# Mutating a Minibinder Against a Gcp-like Protein

The target is a Gcp-like domain-containing protein from Alphaproteobacteria.

Target sequence: MKILGLYTHLNNVHIYMSDGQQVFYEEQLIFEERALSIQLPILLKKITQDSKFSCIALQNGPGAFTSLRVTLAFVQGLCTGWGIPIYACSHFDLLKNAYTIQNGTIAVQNKAALLPAVSVKDGFLGEPIQLPAQETDVSLIRPNESDTVNLGKILYDMAIQNKSDWIKAIQLAPNYCFLPAYKKAP

Starting binder: PLSKESQKFIKDIKEEVKPAIKLLAEFGDEEFKNPKMAKAFNRAGKNLKDGVKEFEKKLEKAEDKEKN

Here is the predicted structure of the unmutated complex.
Amino acid sequence: MKILGLYTHLNNVHIYMSDGQQVFYEEQLIFEERALSIQLPILLKKITQDSKFSCIALQNGPGAFTSLRVTLAFVQGLCTGWGIPIYACSHFDLLKNAYTIQNGTIAVQNKAALLPAVSVKDGFLGEPIQLPAQETDVSLIRPNESDTVNLGKILYDMAIQNKSDWIKAIQLAPNYCFLPAYKKAP
Amino acid sequence: PLSKESQKFIKDIKEEVKPAIKLLAEFGDEEFKNPKMAKAFNRAGKNLKDGVKEFEKKLEKAEDKEKN
């Protein structure tokens, strides 16, 4: 069962591709600014080589509009064309699992003045809230640009553990949490 | 009508998305040489374009509600 875990957020791309016996591809990349739409298809061509997958795993938000929508479009194109399902989880669930967060606050950069955020208490996510992009909080958790954790691998693991939650490609949609989060840019 | 800040935000999104829509169509046609894949990627490009329009309309509705 070959699964592709594909994480994108802003210019960060993490990839993990495995069938449970061997790892075919594992990479953490930083694309050039505004280059996702160009560099992602080149990368996908390289790593897929017309191979079929049982599933592609990604996070479906919250996040920055362009990086989220472009990634979802390419994944939806692949999965629709191959006739394969998608595993989609929230960005918050991904980060909670990746860092084993029991208590704290997770905020996700969306390039707006207000960031979508969620508290975690005893391992459970609360309701999304908005925080100022300039807010500093010692309990605030967000992806590190030099992060050593491969979030593509975490997506791969979550997809394997949650096979009953796989969806059809047509059902894939972004979750921004807050529409007004884009009213002003800092 | 959208605020000037939101109008710029939508304009920037449209400019960033335009090459992605083109590349989705080219990727489907060139990389797989398969009519089913080409159709899937053309639909994905259409959905991306429509998603930007839908987002713009939702933003307009939210801002009109704030003014009232």

Every structure and every effect on binding described here comes from computation, not from experiment.

## Step 1: Phenylalanine 41 to valine

Phe41, in the binder's second helix, lies against the target's Phe74, Gly77 and Leu78. The predicted consequence of changing it to valine is greatly weakened binding, and the starting design remains the incumbent.

Val41 reaches only Gly77, and the binder's Met37 also loses its contact with Leu78. The short side chain probably leaves this hydrophobic patch underfilled.

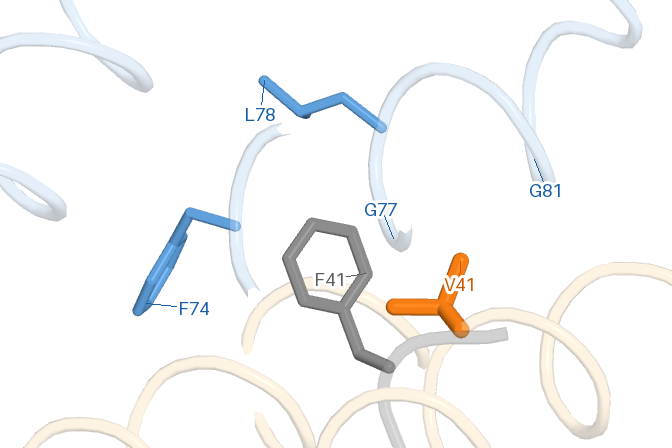
Phenylalanine 41 to valine beside the target's Phe74, Gly77 and Leu78, with the old side chain in gray, the new one in orange and target residues in blue. Only one of the repeated predictions is pictured each time, with dashes for its possible hydrogen bonds; the discussion ignores those that don't recur across predictions.

## Step 2: Glutamate 31 to alanine

Glu31, in the binder's first helix, forms a salt bridge with the target's Lys45. Alanine, when placed here in the incumbent, leaves predicted binding about where it was and is not kept.

Ala31 has no lasting contact with the target, though the binder's Phe27 now meets Lys45. The salt bridge seems dispensable, as ion pairs exposed to water often are.

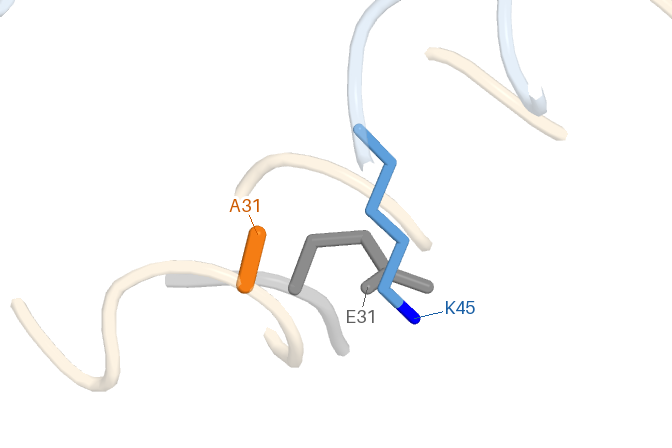
Glutamate 31 to alanine, with the target's Lys45.

## Step 3: Leucine 24 to proline

Leu24, in the binder's first helix, rests on the target's Ala73 and Phe74. Introduced at this position, proline gives a predicted affinity that is severely compromised, and the incumbent stands.

The variant cannot be placed on the target with any confidence. Proline lacks the backbone hydrogen a helix needs for hydrogen bonding, so it may distort the helix as well as remove leucine's hydrophobic contact.

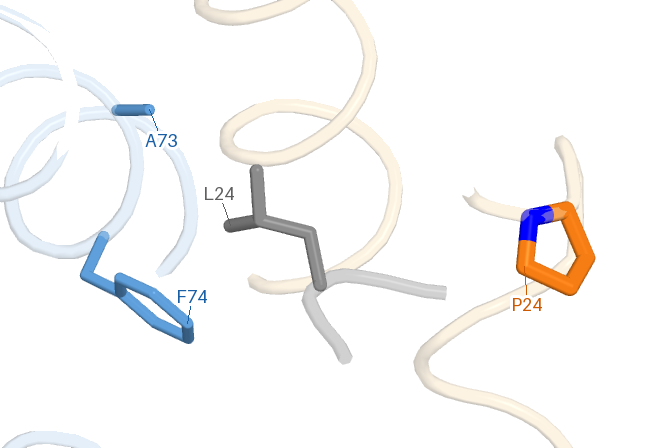
Leucine 24 to proline, laid onto the earlier design's pose, with the target's Ala73 and Phe74.

## Step 4: Methionine 37 to tyrosine

Met37, in the binder's second helix, touches the target's Leu78, Gly81 and Trp82. Should tyrosine be adopted, the target is expected to be held far more weakly, so methionine stays.

Tyr37 retains only Gly81, and the binder's Phe27, Phe32 and Phe41 each lose a contact. A flexible, nonpolar methionine can probably follow this surface in a way that a rigid ring cannot.

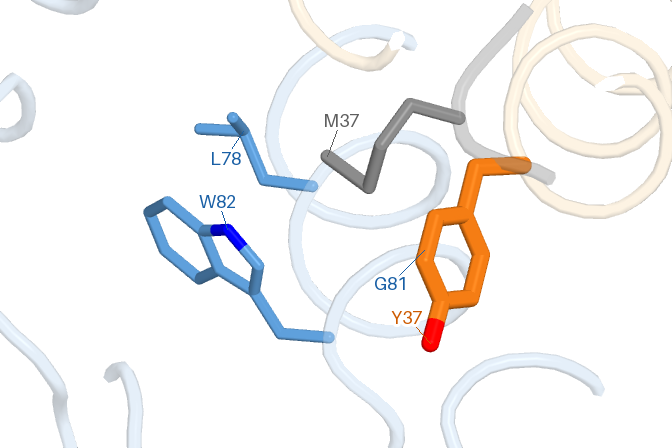
Methionine 37 to tyrosine, with the target's Leu78, Gly81 and Trp82.

## Step 5: Phenylalanine 55 to histidine

Phe55, in the binder's second helix, sits against the target's Phe65 and Leu179. The predicted consequence of histidine here is strengthened binding, and this variant becomes the incumbent.

His55 keeps both partners, adds the target's Pro180 and forms a hydrogen bond to that residue's backbone. The likely advantage is a ring that still covers the nonpolar surface while offering a polar group to the target's loop. Elsewhere, the binder's Phe9 gains the target's Ala181, and the binder's Phe27 gains Leu44 and Lys45.

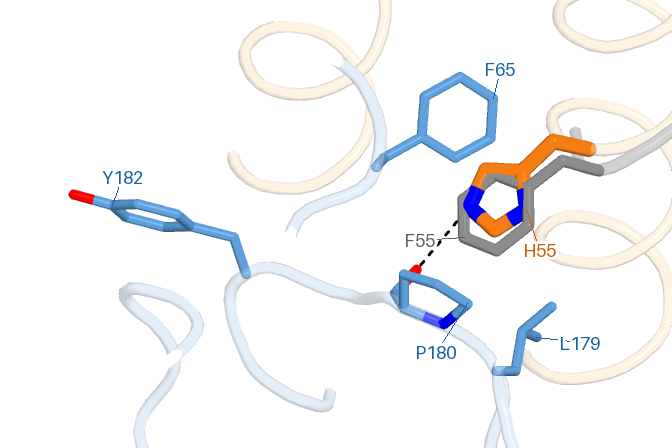
Phenylalanine 55 to histidine, with the target's Phe65, Leu179, Pro180 and Tyr182.

## Step 6: Leucine 24 to lysine

The binder's Leu24 adjoins the target's Ala73 and Phe74. Lysine, when put in its place, shifts predicted binding very unfavorably and is discarded.

Lys24 makes no sustained contact. The binder's Phe32 comes away from the target's Leu78 and Trp82, and its Glu16 loses a hydrogen bond to the target's Thr66. Lysine is comfortable in a helix, so this result, taken with proline's, suggests that the site needs a hydrophobic side chain as well as a sound backbone.

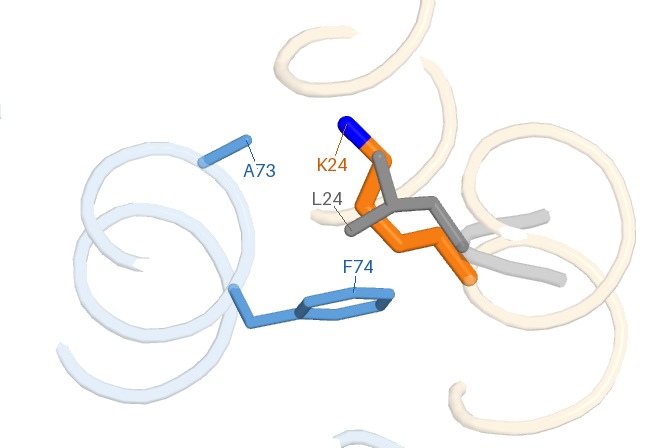
Leucine 24 to lysine, with the target's Ala73 and Phe74.

## Step 7: Leucine 48 to alanine

Leu48, in the binder's second helix, leans on the target's Arg69 and Ala73. Introduced here, alanine gives a computed affinity that is badly compromised, and leucine is retained.

Ala48 only grazes those residues. Leucine probably supplies the bulk needed to reach Ala73 and the hydrocarbon stem of Arg69. A new hydrogen bond from the binder's Asn47 to the target's Gln76 does not make up the loss.

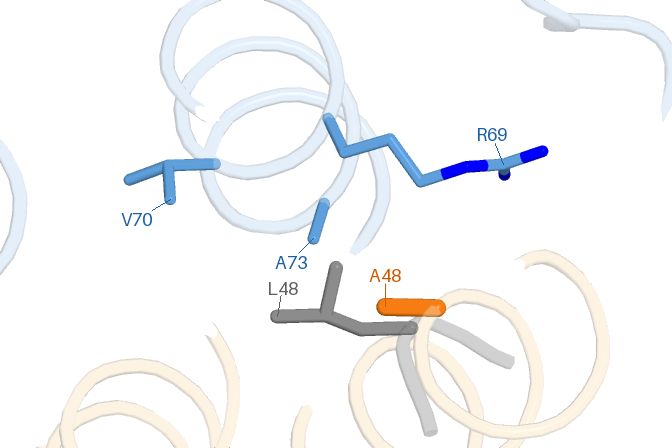
Leucine 48 to alanine, with the target's Arg69, Val70 and Ala73.

## Step 8: Aspartate 12 to tryptophan

Asp12, in the binder's first helix, has no persistent target contact in the incumbent. Should it become tryptophan, the target is predicted to be held much more weakly, so the incumbent is unchanged.

Trp12 does reach the target's Arg34, while the binder's Phe27 loses Leu44. These changes hardly explain so large a drop, although a bulky ring may be a poor substitute for an acid near an arginine.

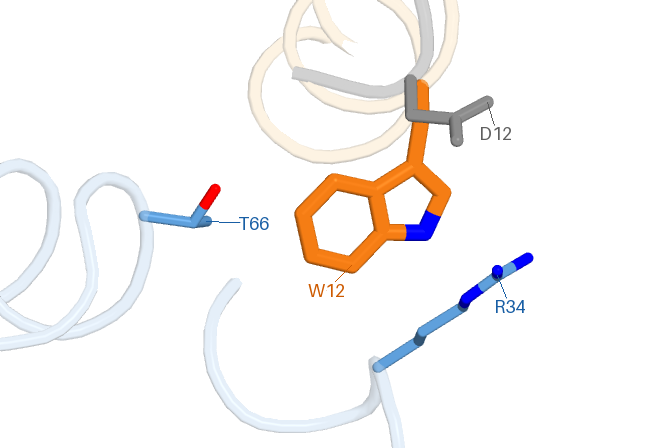
Aspartate 12 to tryptophan, with the target's Arg34 and Thr66.

## Step 9: Lysine 58 to valine

Lys58, in the binder's second helix, lies along the target's Leu179. The modelled consequence of valine is weakened binding, and the mutation is dropped.

Val58 still touches Leu179, but the binder's His55, a turn away, loses its hydrogen bond to the target's Pro180 backbone. Lysine's slender, flexible chain may cover the leucine without disturbing the neighboring geometry.

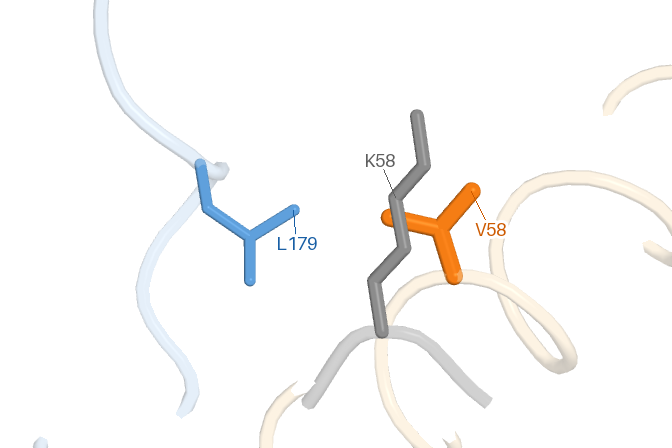
Lysine 58 to valine, with the target's Leu179.

## Step 10: Glutamate 31 to threonine

In the incumbent, the binder's Glu31 touches the target's Lys45, now without a salt bridge. Threonine, when placed there, shifts predicted binding favorably, and the variant takes over as incumbent.

Thr31 keeps the Lys45 contact, while the binder's Ala20 loses the target's Val70. The contacts offer no clear explanation. Since alanine makes little difference, removing the charge is unlikely to be enough; threonine may be a compact side chain that still reaches the lysine.

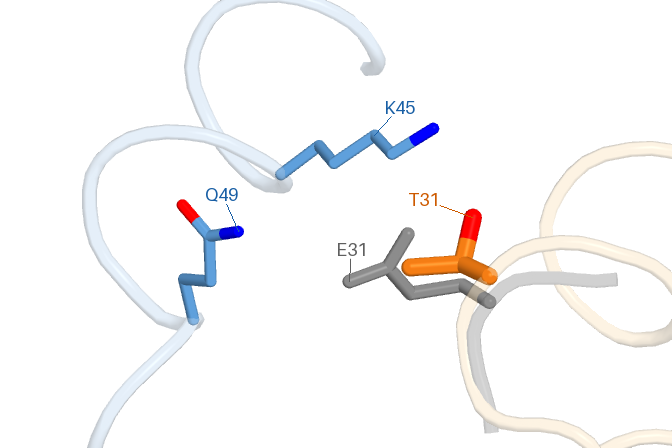
Glutamate 31 to threonine, with the target's Lys45 and Gln49.

## Step 11: Phenylalanine 9 to glutamate

Phe9, in the binder's first helix, covers the target's Pro180, Ala181 and Tyr182. Introduced in its place, glutamate gives a predicted affinity that is compromised, and it is not carried forward.

Glu9 merely brushes the target's Lys183. The binder's Lys8 and Asp12, which both engage Tyr182 in the current incumbent, let go of it, and Asp12 pairs with the target's Arg34 instead. The ring probably anchors this end of the helix to the loop.

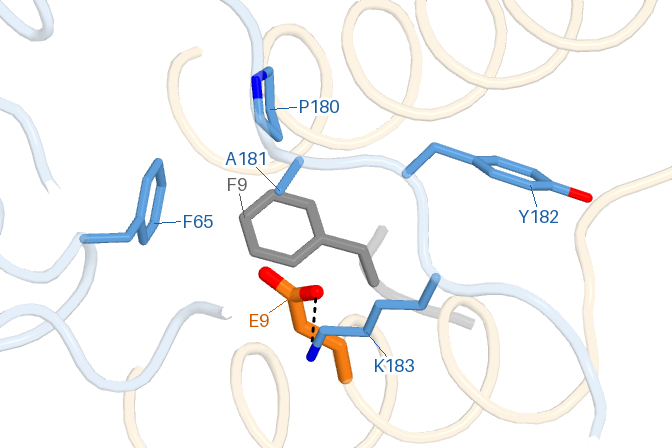
Phenylalanine 9 to glutamate, with the target's Pro180, Ala181, Tyr182 and Lys183.

## Step 12: Lysine 36 to arginine

Lys36, in the binder's second helix, skims the target's Thr80 and Gly81. Should arginine be adopted, the target is expected to be held about equally tightly, and the incumbent keeps its place.

Arg36 makes only a glancing contact with Gly81. Exchanging long, positive side chains at the rim of the interface apparently matters little.

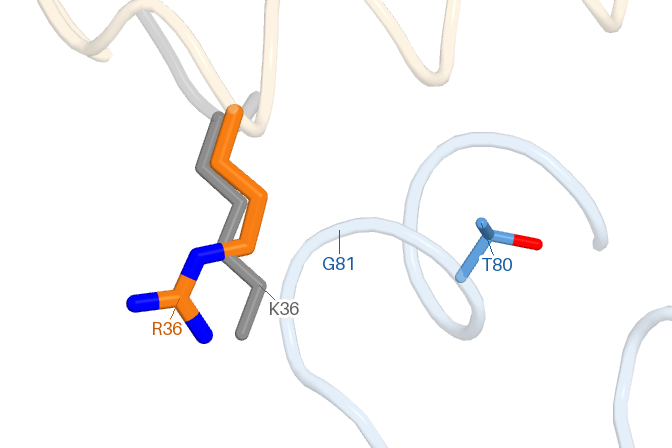
Lysine 36 to arginine, with the target's Thr80 and Gly81.

## Step 13: Lysine 58 to phenylalanine

The binder's Lys58 contacts the target's Leu179. The predicted consequence of phenylalanine is sharply weakened binding, so lysine remains.

Phe58 also contacts Leu179, but the binder's Lys8 and Asp12 lose the target's Tyr182. As with valine, the direct contact survives while another interaction with the same loop disappears. A more hydrophobic residue therefore seems no substitute for lysine's flexibility or charge, though these variants do not separate the two.

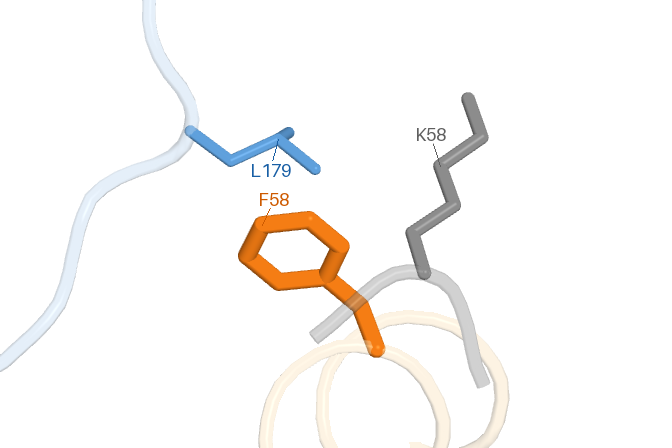
Lysine 58 to phenylalanine, with the target's Leu179.

## Step 14: Glutamate 56 to lysine

Glu56, in the binder's second helix, does not regularly touch the target. Lysine, when placed in the incumbent, leaves computed binding essentially where it was and is not adopted.

Lys56 likewise stays clear of the target, which probably explains why even a charge reversal is tolerated.

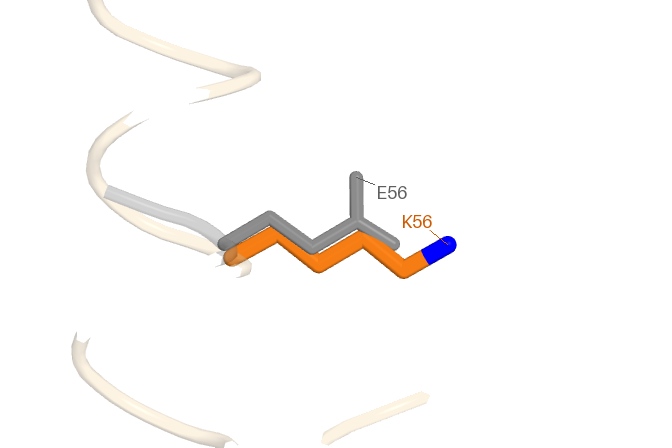
Glutamate 56 to lysine, with no target residue near enough to be drawn.

## Step 15: Phenylalanine 41 to leucine

The binder's Phe41 spans the target's Phe74, Gly77 and Leu78. Introduced here, leucine gives a modelled affinity that is reduced, and phenylalanine stays.

Leu41 holds Gly77 and Leu78 but misses Phe74. Valine, which misses Leu78 too, suffered a larger penalty in the earlier design. The trend suggests that this site rewards reach, and perhaps contact between aromatic rings.

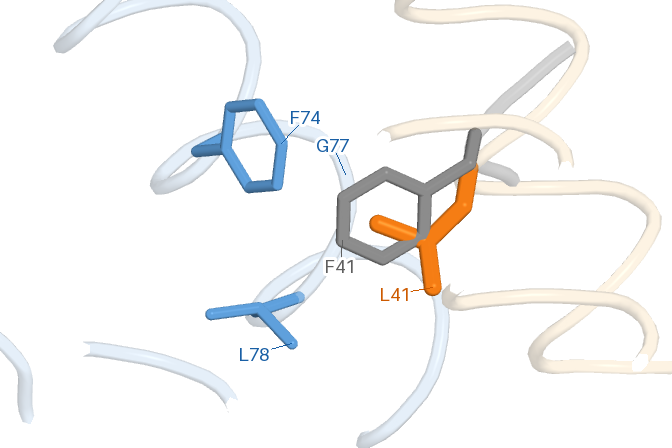
Phenylalanine 41 to leucine, with the target's Phe74, Gly77 and Leu78.

## Step 16: Phenylalanine 9 to leucine

The binder's Phe9 lies over the target's Pro180, Ala181 and Tyr182. Should leucine replace it, the target is predicted to be held more weakly, and the incumbent stands.

Leu9 finds no stable partner, the binder's Lys8 and Asp12 again lose Tyr182, and its His55 loses the target's Leu179. Because both leucine and glutamate fall short, the broad, flat ring appears to matter beyond simple hydrophobicity.

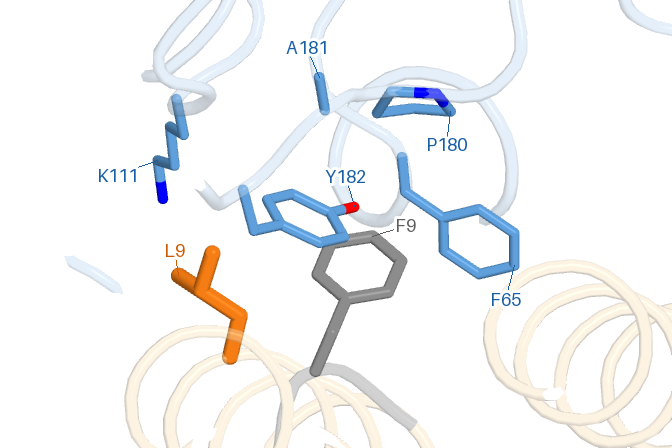
Phenylalanine 9 to leucine, with the target's Pro180, Ala181 and Tyr182.

## Step 17: Methionine 37 to arginine

The binder's Met37 nestles against the target's Leu78, Gly81 and Trp82. The computed consequence of arginine is greatly weakened binding, so methionine is kept.

Like tyrosine, Arg37 retains only Gly81, and the binder's Thr31 also loses the target's Lys45. Arginine is flexible, so flexibility alone cannot be enough. Both replacements are larger than methionine and end in polar groups, which probably suits this hydrophobic site poorly.

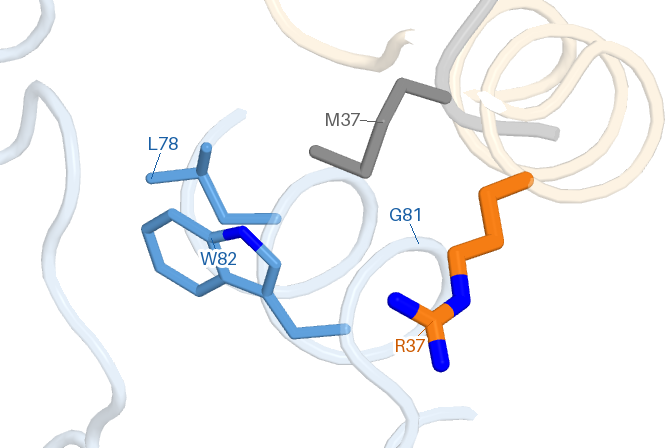
Methionine 37 to arginine, with the target's Leu78, Gly81 and Trp82.

## The resulting design

The best design carries two mutations, phenylalanine 55 to histidine and glutamate 31 to threonine. It is predicted to bind far better than the starting design, and its interface is modelled with confidence.

Final binder: PLSKESQKFIKDIKEEVKPAIKLLAEFGDETFKNPKMAKAFNRAGKNLKDGVKEHEKKLEKAEDKEKN

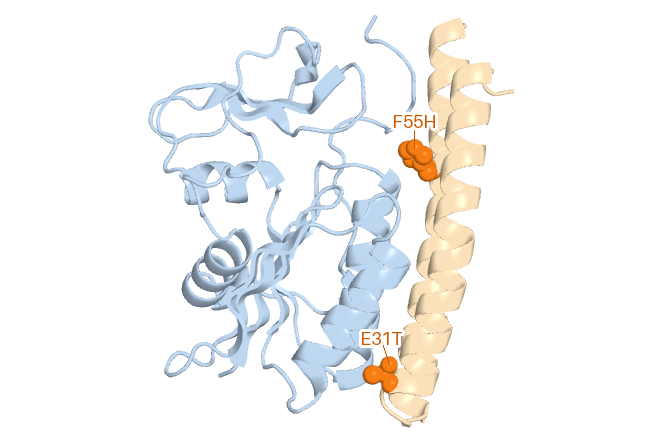
The whole final complex, with the target in pale blue, the binder in pale orange and the side chains that differ from the start as orange spheres.

## What this target wants from a binder

The predictions favor closely fitted nonpolar side chains along the target's helical surface from Arg69 to Trp82. On the binder, that means leucine at 24 against Ala73 and Phe74, a slim methionine at 37 against Leu78 and Trp82, phenylalanine at 41 reaching from Phe74 to Leu78, and leucine at 48 against Arg69. The binder's Phe27 and Phe32 extend this hydrophobic face, though neither is tested by mutation.

At the target's loop from Leu179 to Tyr182, the predictions favor a binder with an aromatic ring at 9, lysine at 58, and histidine at 55, where it can hydrogen-bond to the Pro180 backbone. Opposite the target's Lys45, threonine is preferred at binder position 31, and no salt bridge seems necessary. Binder positions 36 and 56 tolerate the charged replacements tried.

The predictions disfavor smaller side chains at binder positions 9, 41 and 48, proline or lysine at 24, and large, polar-tipped residues at 37. They also disfavor tryptophan at 12 and valine or phenylalanine at 58, where touching the target with a more hydrophobic group lowers the expected affinity.